User: The target is an actinomycete protein containing the C-terminal treble-clef zinc-finger domain of elongation factor G-binding protein.

Target sequence: MEPLSEKQIRSSFVNCTKGEAARLRLPSDFAGLPWEDLDFLGWVDPGAPLRAHLVLPRADGPVGITLRVPAVSRTSAVKSSLCQICLTGHASSGVTLLAAPLAGARGREGNTVGIYLCSDLACPLYVRGKRQPKLRSGRYEESLTLEERIARMEANLDAFAAKVTTG

Starting minibinder: SLKDLLIDVVEKAYVVASGSPKISPKELKELEKIAEKVLKENPDSKDKLAIAEEFIKELEKDGFFKGDKNAIERAKLQAEFVLQ

Predicted complex (target, then binder):
Amino acid sequence: MEPLSEKQIRSSFVNCTKGEAARLRLPSDFAGLPWEDLDFLGWVDPGAPLRAHLVLPRADGPVGITLRVPAVSRTSAVKSSLCQICLTGHASSGVTLLAAPLAGARGREGNTVGIYLCSDLACPLYVRGKRQPKLRSGRYEESLTLEERIARMEANLDAFAAKVTTG
Amino acid sequence: SLKDLLIDVVEKAYVVASGSPKISPKELKELEKIAEKVLKENPDSKDKLAIAEEFIKELEKDGFFKGDKNAIERAKLQAEFVLQ
């Protein structure tokens, strides 16, 4: 993706207040981001470890989505899972349940969309093999090209973003 | 338990489809009911993946996924990853 400025990122958010967008912290490594390897920007807030952010490039400008760790989750019996965006297989700590408030009034009323996502939100790097999960799954990686894995990741991300924006 | 594994497989695929950050108590009870049925019908099977595929099939017939074909596909992929 093309590099984004701090101003572009902070003005992109659709599911938080302007004050929340102004106060969120950028990635700790923002100056060194590998933009050419990213299909979207995702990071855990350096000042708020229970919050994360996504910024999706779009033809009409970036779309930012803030997420949080939900207050309650069921204890998991599985020790591994797939990211719902990129389908990278991880050990249990490598995938996190996150909740995005819906855009607009419904989100202000407490309505959210949940997603199981790479805990570091670095899906584009896993898809490219530039970051390795602790537990690797070879089955679906072996059957798809890089272009097909990127297209699948983008389609899943767009479907998630649509649920956040339209409910 | 294998029941808990079946439920976790589907939960980790279903959350986006529900429009909620987690599965509801009602949905969990439905998952438990159908998981118990599938396990009772396959008491001697050691093929956990085949049992999980039957579980997903029964949930689809029950209307659990509400016609979301992407959630069904994610559940099948999650089962393959976990139970391979």
């Amino acid at each position: 993706m093309e590099p984004l400025s701090e101003k572009q990122i902070r003005s992109s958010f659709v599911n938080c207040t302007k004050g929340e967008a102004a106060r969120l912290r950028l990635p700790s490594d923002f100056a060194g981001l590998p933009w050419e390897d990213l299909d979207f920007l995702g990071w855990v807030d350096p000042g708020a470890p229970l919050r994360a952010h996504l910024v999706l490039p779009r033809a009409d400008g970036p779309v930012g989505i803030t997420l949080r760790v939900p207050a309650v989750s069921r204890t998991s019996a599985v020790k591994s899972s797939l990211c719902q965006i990129c389908l990278t297989g991880h050990a249990s700590s490598g995938v996190t349940l996150l909740a995005a408030p819906l855009a607009g009034a419904r989100g202000r009323e407490g309505n959210t969309v949940g997603i199981y996502l790479c805990s570091d939100l670095a899906c584009p790097l896993y898809v490219r093999g530039k970051r390795q999960p602790k537990l690797r799954s070879g089955r679906y990686e072996e059957s798809l090209t890089l272009e097909e894995r990127i297209a699948r990741m983008e389609a899943n991300l767009d479907a998630f973003a649509a649920k956040v924006t339209t409910g | 338990s294998l029941k808990d594994l079946l439920i976790d497989v589907v939960e980790k695929a279903y959350v986006v489809a529900s429009g909620s950050p987690k599965i509801s108590p009602k949905e969990l009870k439905e998952l438990e009911k159908i998981a118990e049925k599938v396990l009772k019908e396959n008491p001697d099977s050691k093929d956990k993946l085949a049992i999980a595929e039957e579980f997903i099939k029964e949930l689809e017939k029950d209307g659990f996924f509400k016609g979301d074909k992407n959630a069904i596909e994610r559940a099948k992929l999650q089962a393959e990853f976990v139970l391979q």

How does this design sit on the target?

Reply: Mainly through helices 1 and 4. On helix 1, Asp8 and Glu11 form salt bridges with target Arg74, while Lys12 and Val15 lie against target Tyr116. On helix 4, Gln78 hydrogen-bonds to the backbone of target Leu82, Phe81 covers target Ser80 through Leu82, and Val82 rests on target Val78. All structures and binding outcomes here are computed predictions, with no measurements behind them.

User: True or false: the Val82→Gln variant binds less tightly than the starting design, our baseline.

Reply: True, it is predicted to bind far less tightly. Binder Val82 makes a hydrophobic contact with target Val78, whereas the Gln variant has no reliable placement. A polar amide probably suits that nonpolar neighbor poorly.

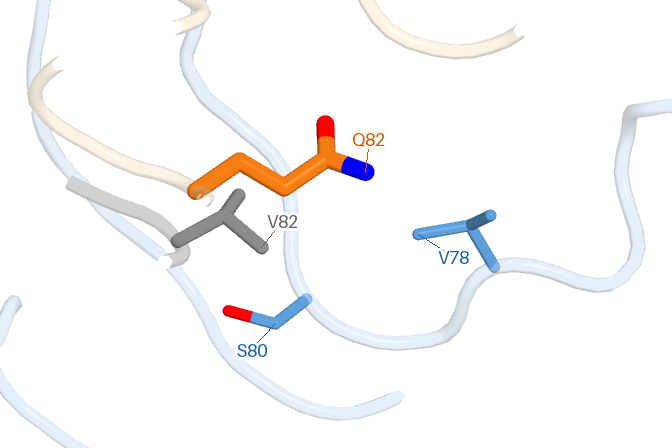
Val82→Gln near target Val78 and Ser80, with the old side chain gray, the new one orange and target residues blue. In every panel, a dashed line is a polar contact in that particular model; a bond that most other predictions lack is treated as absent in the text.

User: In which direction does Ile7→Ala push binding?

Reply: Downward, in the prediction. Ile7, on helix 1, only grazes target Arg74, and Ala makes no lasting contact. The binder shifts, gaining contacts with target Gly114 and Tyr140 but losing the salt bridge from its Asp8. Ile7 may help position the helix.

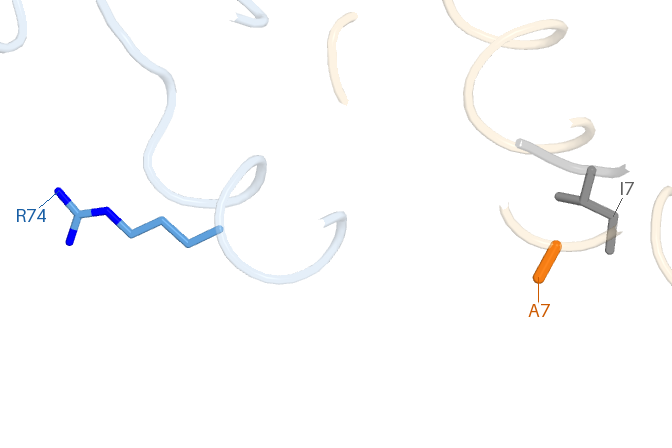
Ile7→Ala beside target Arg74.

User: If we swap in Glu11→Trp, does the binder hold on any differently?

Reply: Yes, its predicted hold is much weaker. Glu11 pairs with target Arg74, and with Trp there is no trustworthy pose. Losing the negative charge opposite that arginine is a likely cause.

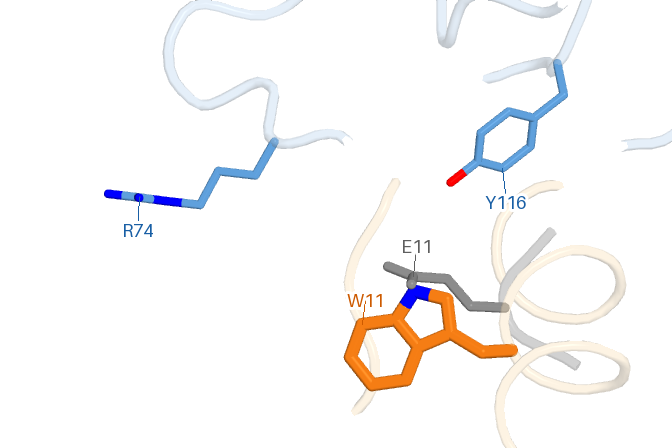
Glu11→Trp with target Arg74 and Tyr116.

User: True or false: Ala13→Gln weakens binding.

Reply: True, and by a large predicted margin. Binder Ala13 hydrogen-bonds through its backbone to target Gln84, while the variant cannot be placed with confidence. A longer side chain may obstruct that close approach.

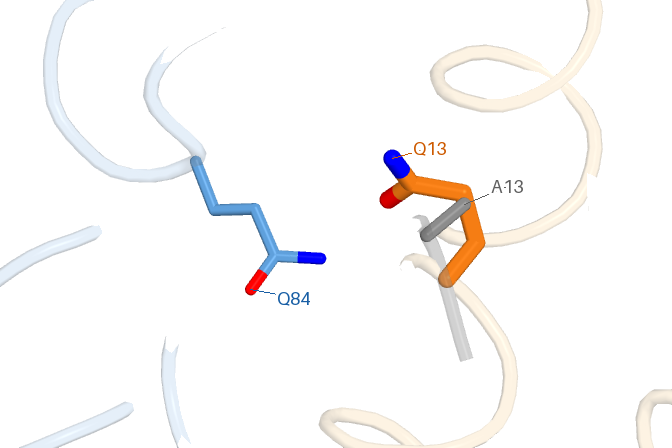
Ala13→Gln beside target Gln84.

User: Which way does Leu77→Ile move binding?

Reply: Predicted binding falls. Leu77, on helix 4, brushes target Leu82 and Leu87. Ile sits against target Leu82 and Tyr140, but binder Lys12 and Gln78 both stop pressing on target Ser81. Branching nearer the backbone may disturb the neighboring fit.

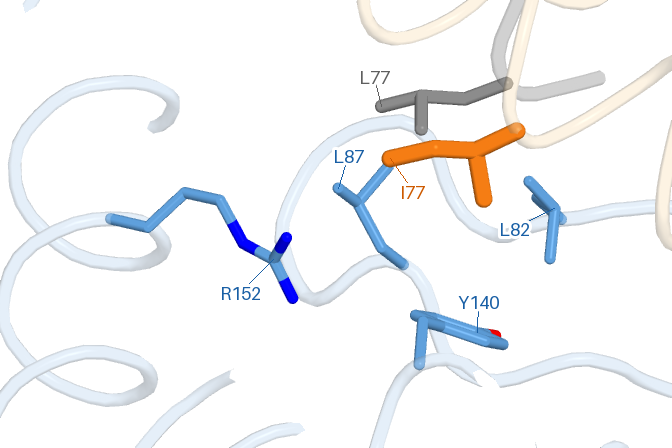
Leu77→Ile among target Leu82, Leu87, Tyr140 and Arg152.

User: Does Ala13→Asn change the binder's hold?

Reply: Yes, the modelled hold loosens. The backbone hydrogen bond to target Gln84 gives way to a glancing touch. Even this shorter amide seems to fit less well than Ala.

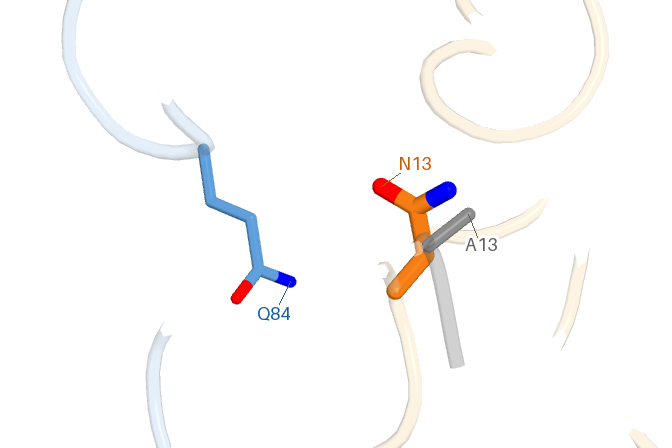
Ala13→Asn next to target Gln84.

User: True or false: Ala13→His binds less tightly than the baseline.

Reply: True, as computed. His leans on target Gln84 without the backbone hydrogen bond. Binder Glu11 gains packing with target Arg74, but binder Gln78 loses its packing with target Ser81. Gln, Asn and His all fare worse than Ala, suggesting that position 13 needs to stay small.

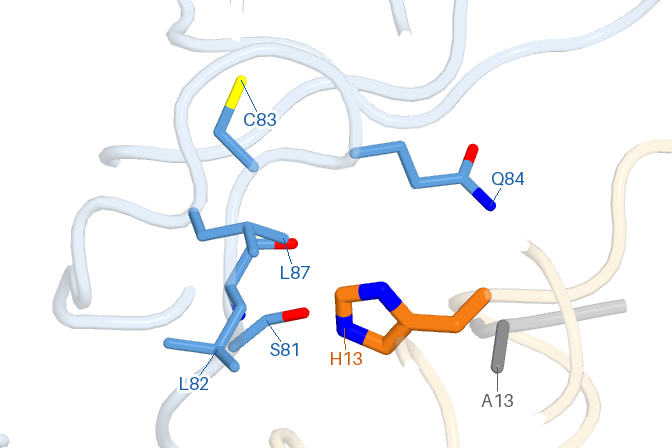
Ala13→His with target Ser81, Leu82, Cys83, Gln84 and Leu87.

User: Where does Gln78→Ser send binding?

Reply: Sharply downward, by prediction. Binder Gln78 lies against target Ser81 and hydrogen-bonds to the backbone of target Leu82, and the Ser variant finds no dependable pose. Ser can also hydrogen-bond, but is probably too short to reach that strand.

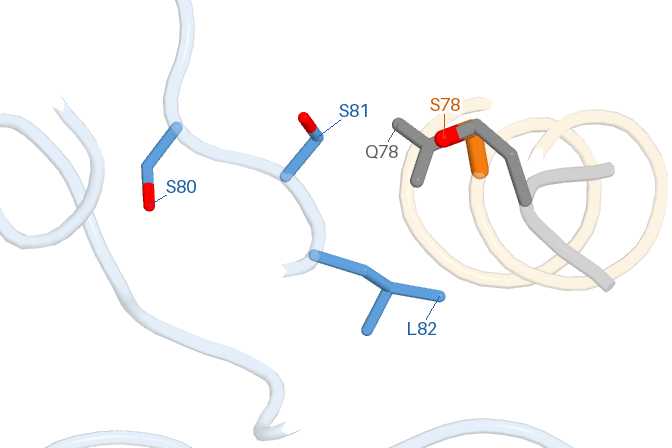
Gln78→Ser facing target Ser80, Ser81 and Leu82.

User: With the binder's own Arg74→Tyr, is the grip any different?

Reply: Yes, it is predicted to hold on better. On helix 4, the Arg contacts only target Gln84. Tyr keeps that contact, adds target Leu82 and Leu87, and hydrogen-bonds to the Leu82 backbone. A ring tipped with a hydroxyl appears to suit this mix of leucines and available backbone.

Elsewhere, binder Val16 and Gly19 gain backbone hydrogen bonds to target Lys163 and Gly114, respectively, although binder Asp8 loses several contacts, including its salt bridge. This variant becomes the baseline.

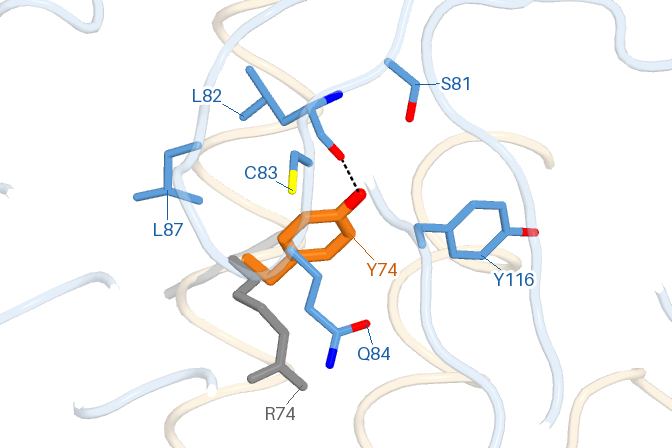
Binder Arg74→Tyr with target Ser81, Leu82, Cys83, Gln84, Leu87 and Tyr116.

User: True or false: adding Val82→Ile makes binding weaker.

Reply: False; predicted binding is roughly equal. Ile rests on target Val78 just as Val does. New contacts, from binder Leu28 to target Arg74 and binder Gln78 to target Ser81, bring no clear benefit. Alongside the Gln result, this suggests that staying hydrophobic is what matters. The baseline keeps Val.

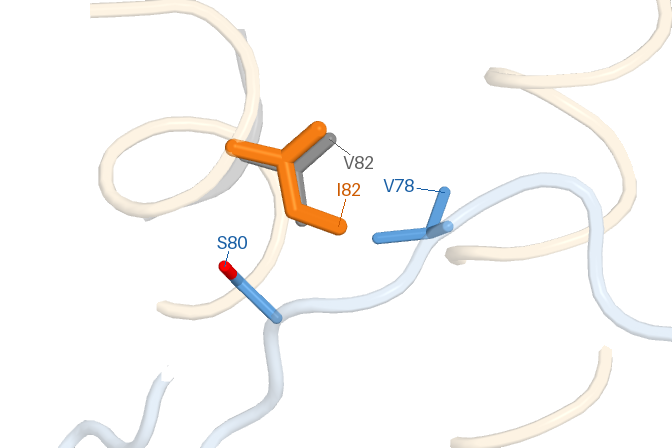
Val82→Ile near target Val78 and Ser80.

User: In which direction does Lys12→Phe push binding?

Reply: The prediction goes down. Both side chains lie against target Ser81 and Tyr116, and binder Asp8 even regains its salt bridge with target Arg74. The contacts do not explain the drop.

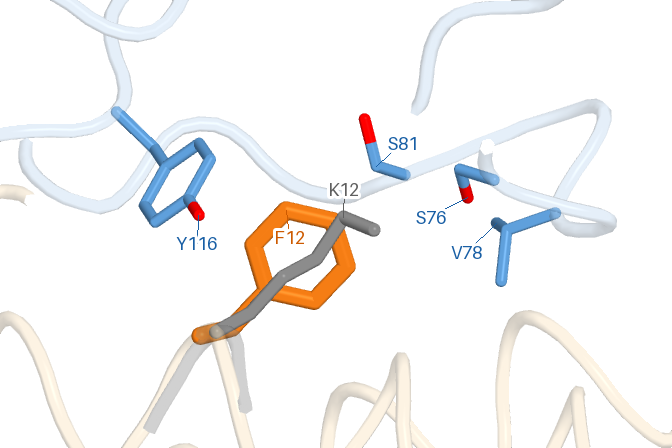
Lys12→Phe among target Ser76, Val78, Ser81 and Tyr116.

User: If we swap in Phe81→Asn, does the hold change?

Reply: Not really; it is computed to be about the same. Binder Phe81 spreads over target Ser80, Ser81, Leu82, Gly89, Leu135 and Tyr140. Asn retains the Leu82 contact and hydrogen-bonds to Ser80, while binder Asp8 and Gln78 pick up contacts with target Ala77 and Leu82, respectively. These gains may offset the lost ring. Phe stays in the baseline.

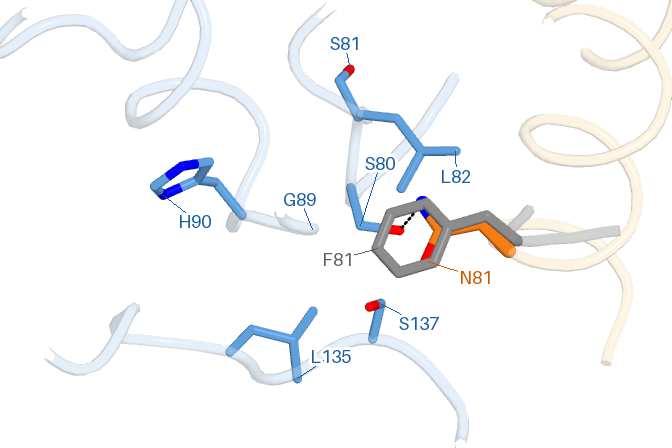
Phe81→Asn with target Ser80, Ser81, Leu82, Gly89, His90, Leu135 and Ser137.

User: True or false: the Glu11→Asp variant binds less tightly.

Reply: False; the two are predicted to bind about equally. Asp preserves the salt bridge with target Arg74, so the shorter acid evidently still reaches. The baseline retains Glu.

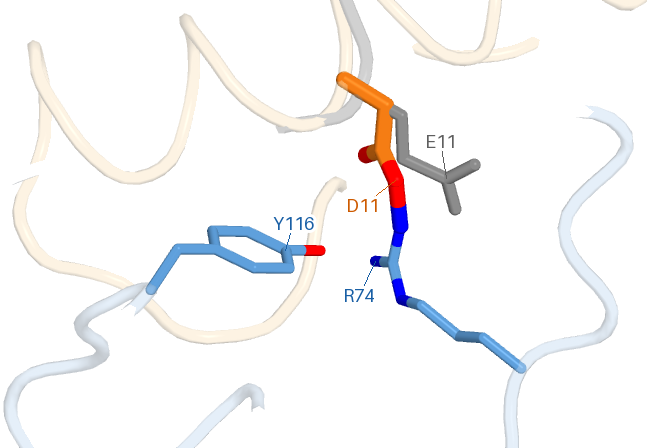
Glu11→Asp with target Arg74 and Tyr116.

User: Which way does Glu11→Ala take binding?

Reply: Far downward, in the model. Ala cannot form the salt bridge with target Arg74, and the variant has no credible pose. Bulky Trp and small Ala both fare badly while Asp is tolerated, which points to charge more than size.

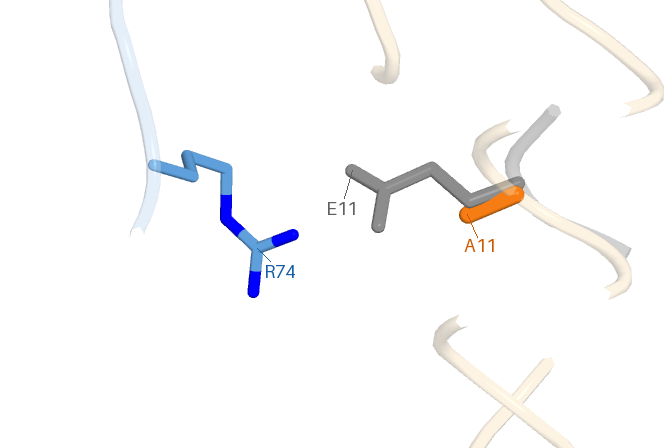
Glu11→Ala beside target Arg74, with the variant laid onto the earlier design's pose.

User: Does the binder hold on any differently with Pro21→Ile?

Reply: Yes, its predicted hold is much stronger. In the loop after helix 1, Pro21 only skims target Leu97, Ala99, Thr112 and Gly114. Ile settles against target Pro70 and Leu97, and binder Ala17 gains a backbone hydrogen bond to target Lys163. The branched side chain probably fills this nonpolar patch better, and removing the proline may let the loop adjust. This mutation is carried forward.

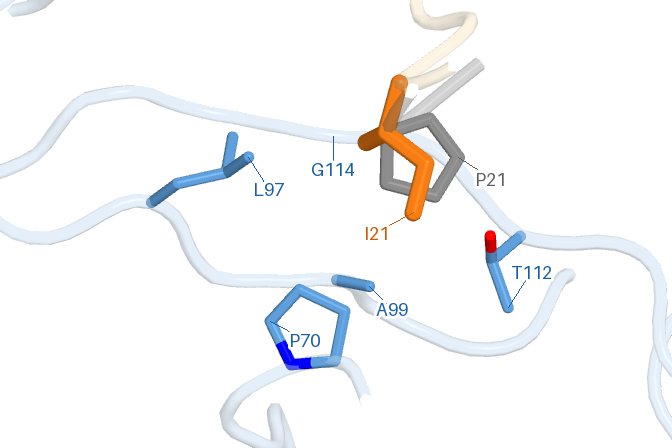
Pro21→Ile among target Pro70, Leu97, Ala99, Thr112 and Gly114.

User: Which design comes out best overall?

Reply: The one combining Arg74→Tyr and Pro21→Ile. It is predicted to bind far better than the start, with a confidently modelled interface.

Final sequence: SLKDLLIDVVEKAYVVASGSIKISPKELKELEKIAEKVLKENPDSKDKLAIAEEFIKELEKDGFFKGDKNAIEYAKLQAEFVLQ

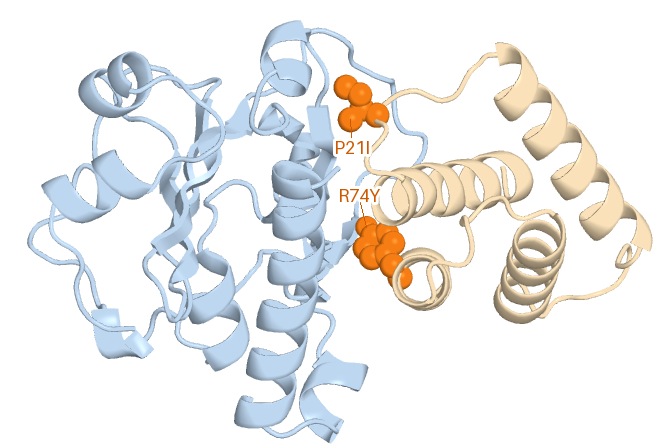
The final complex, with the target pale blue, the binder pale orange and side chains that differ from the start as orange spheres.

User: What does this target want from a binder?

Reply: The predictions favor a branched hydrophobic residue at binder position 21, against target Pro70 and Leu97, and Tyr at binder position 74, reaching target Leu82, Gln84 and Leu87. They also favor an acid, Glu or Asp, at position 11 opposite target Arg74, Gln at 78 to reach the target's strand backbone, and Val or Ile at 82 against target Val78. Binder position 81 is more forgiving, accepting Phe or Asn.

Ile7, Lys12 and Leu77 are best kept over the Ala, Phe and Ile tried in their places, and extra contacts alone are no sign of better predicted binding. Above all, the predictions argue against removing the charge at 11, enlarging Ala13, shortening Gln78 or putting a polar side chain at 82.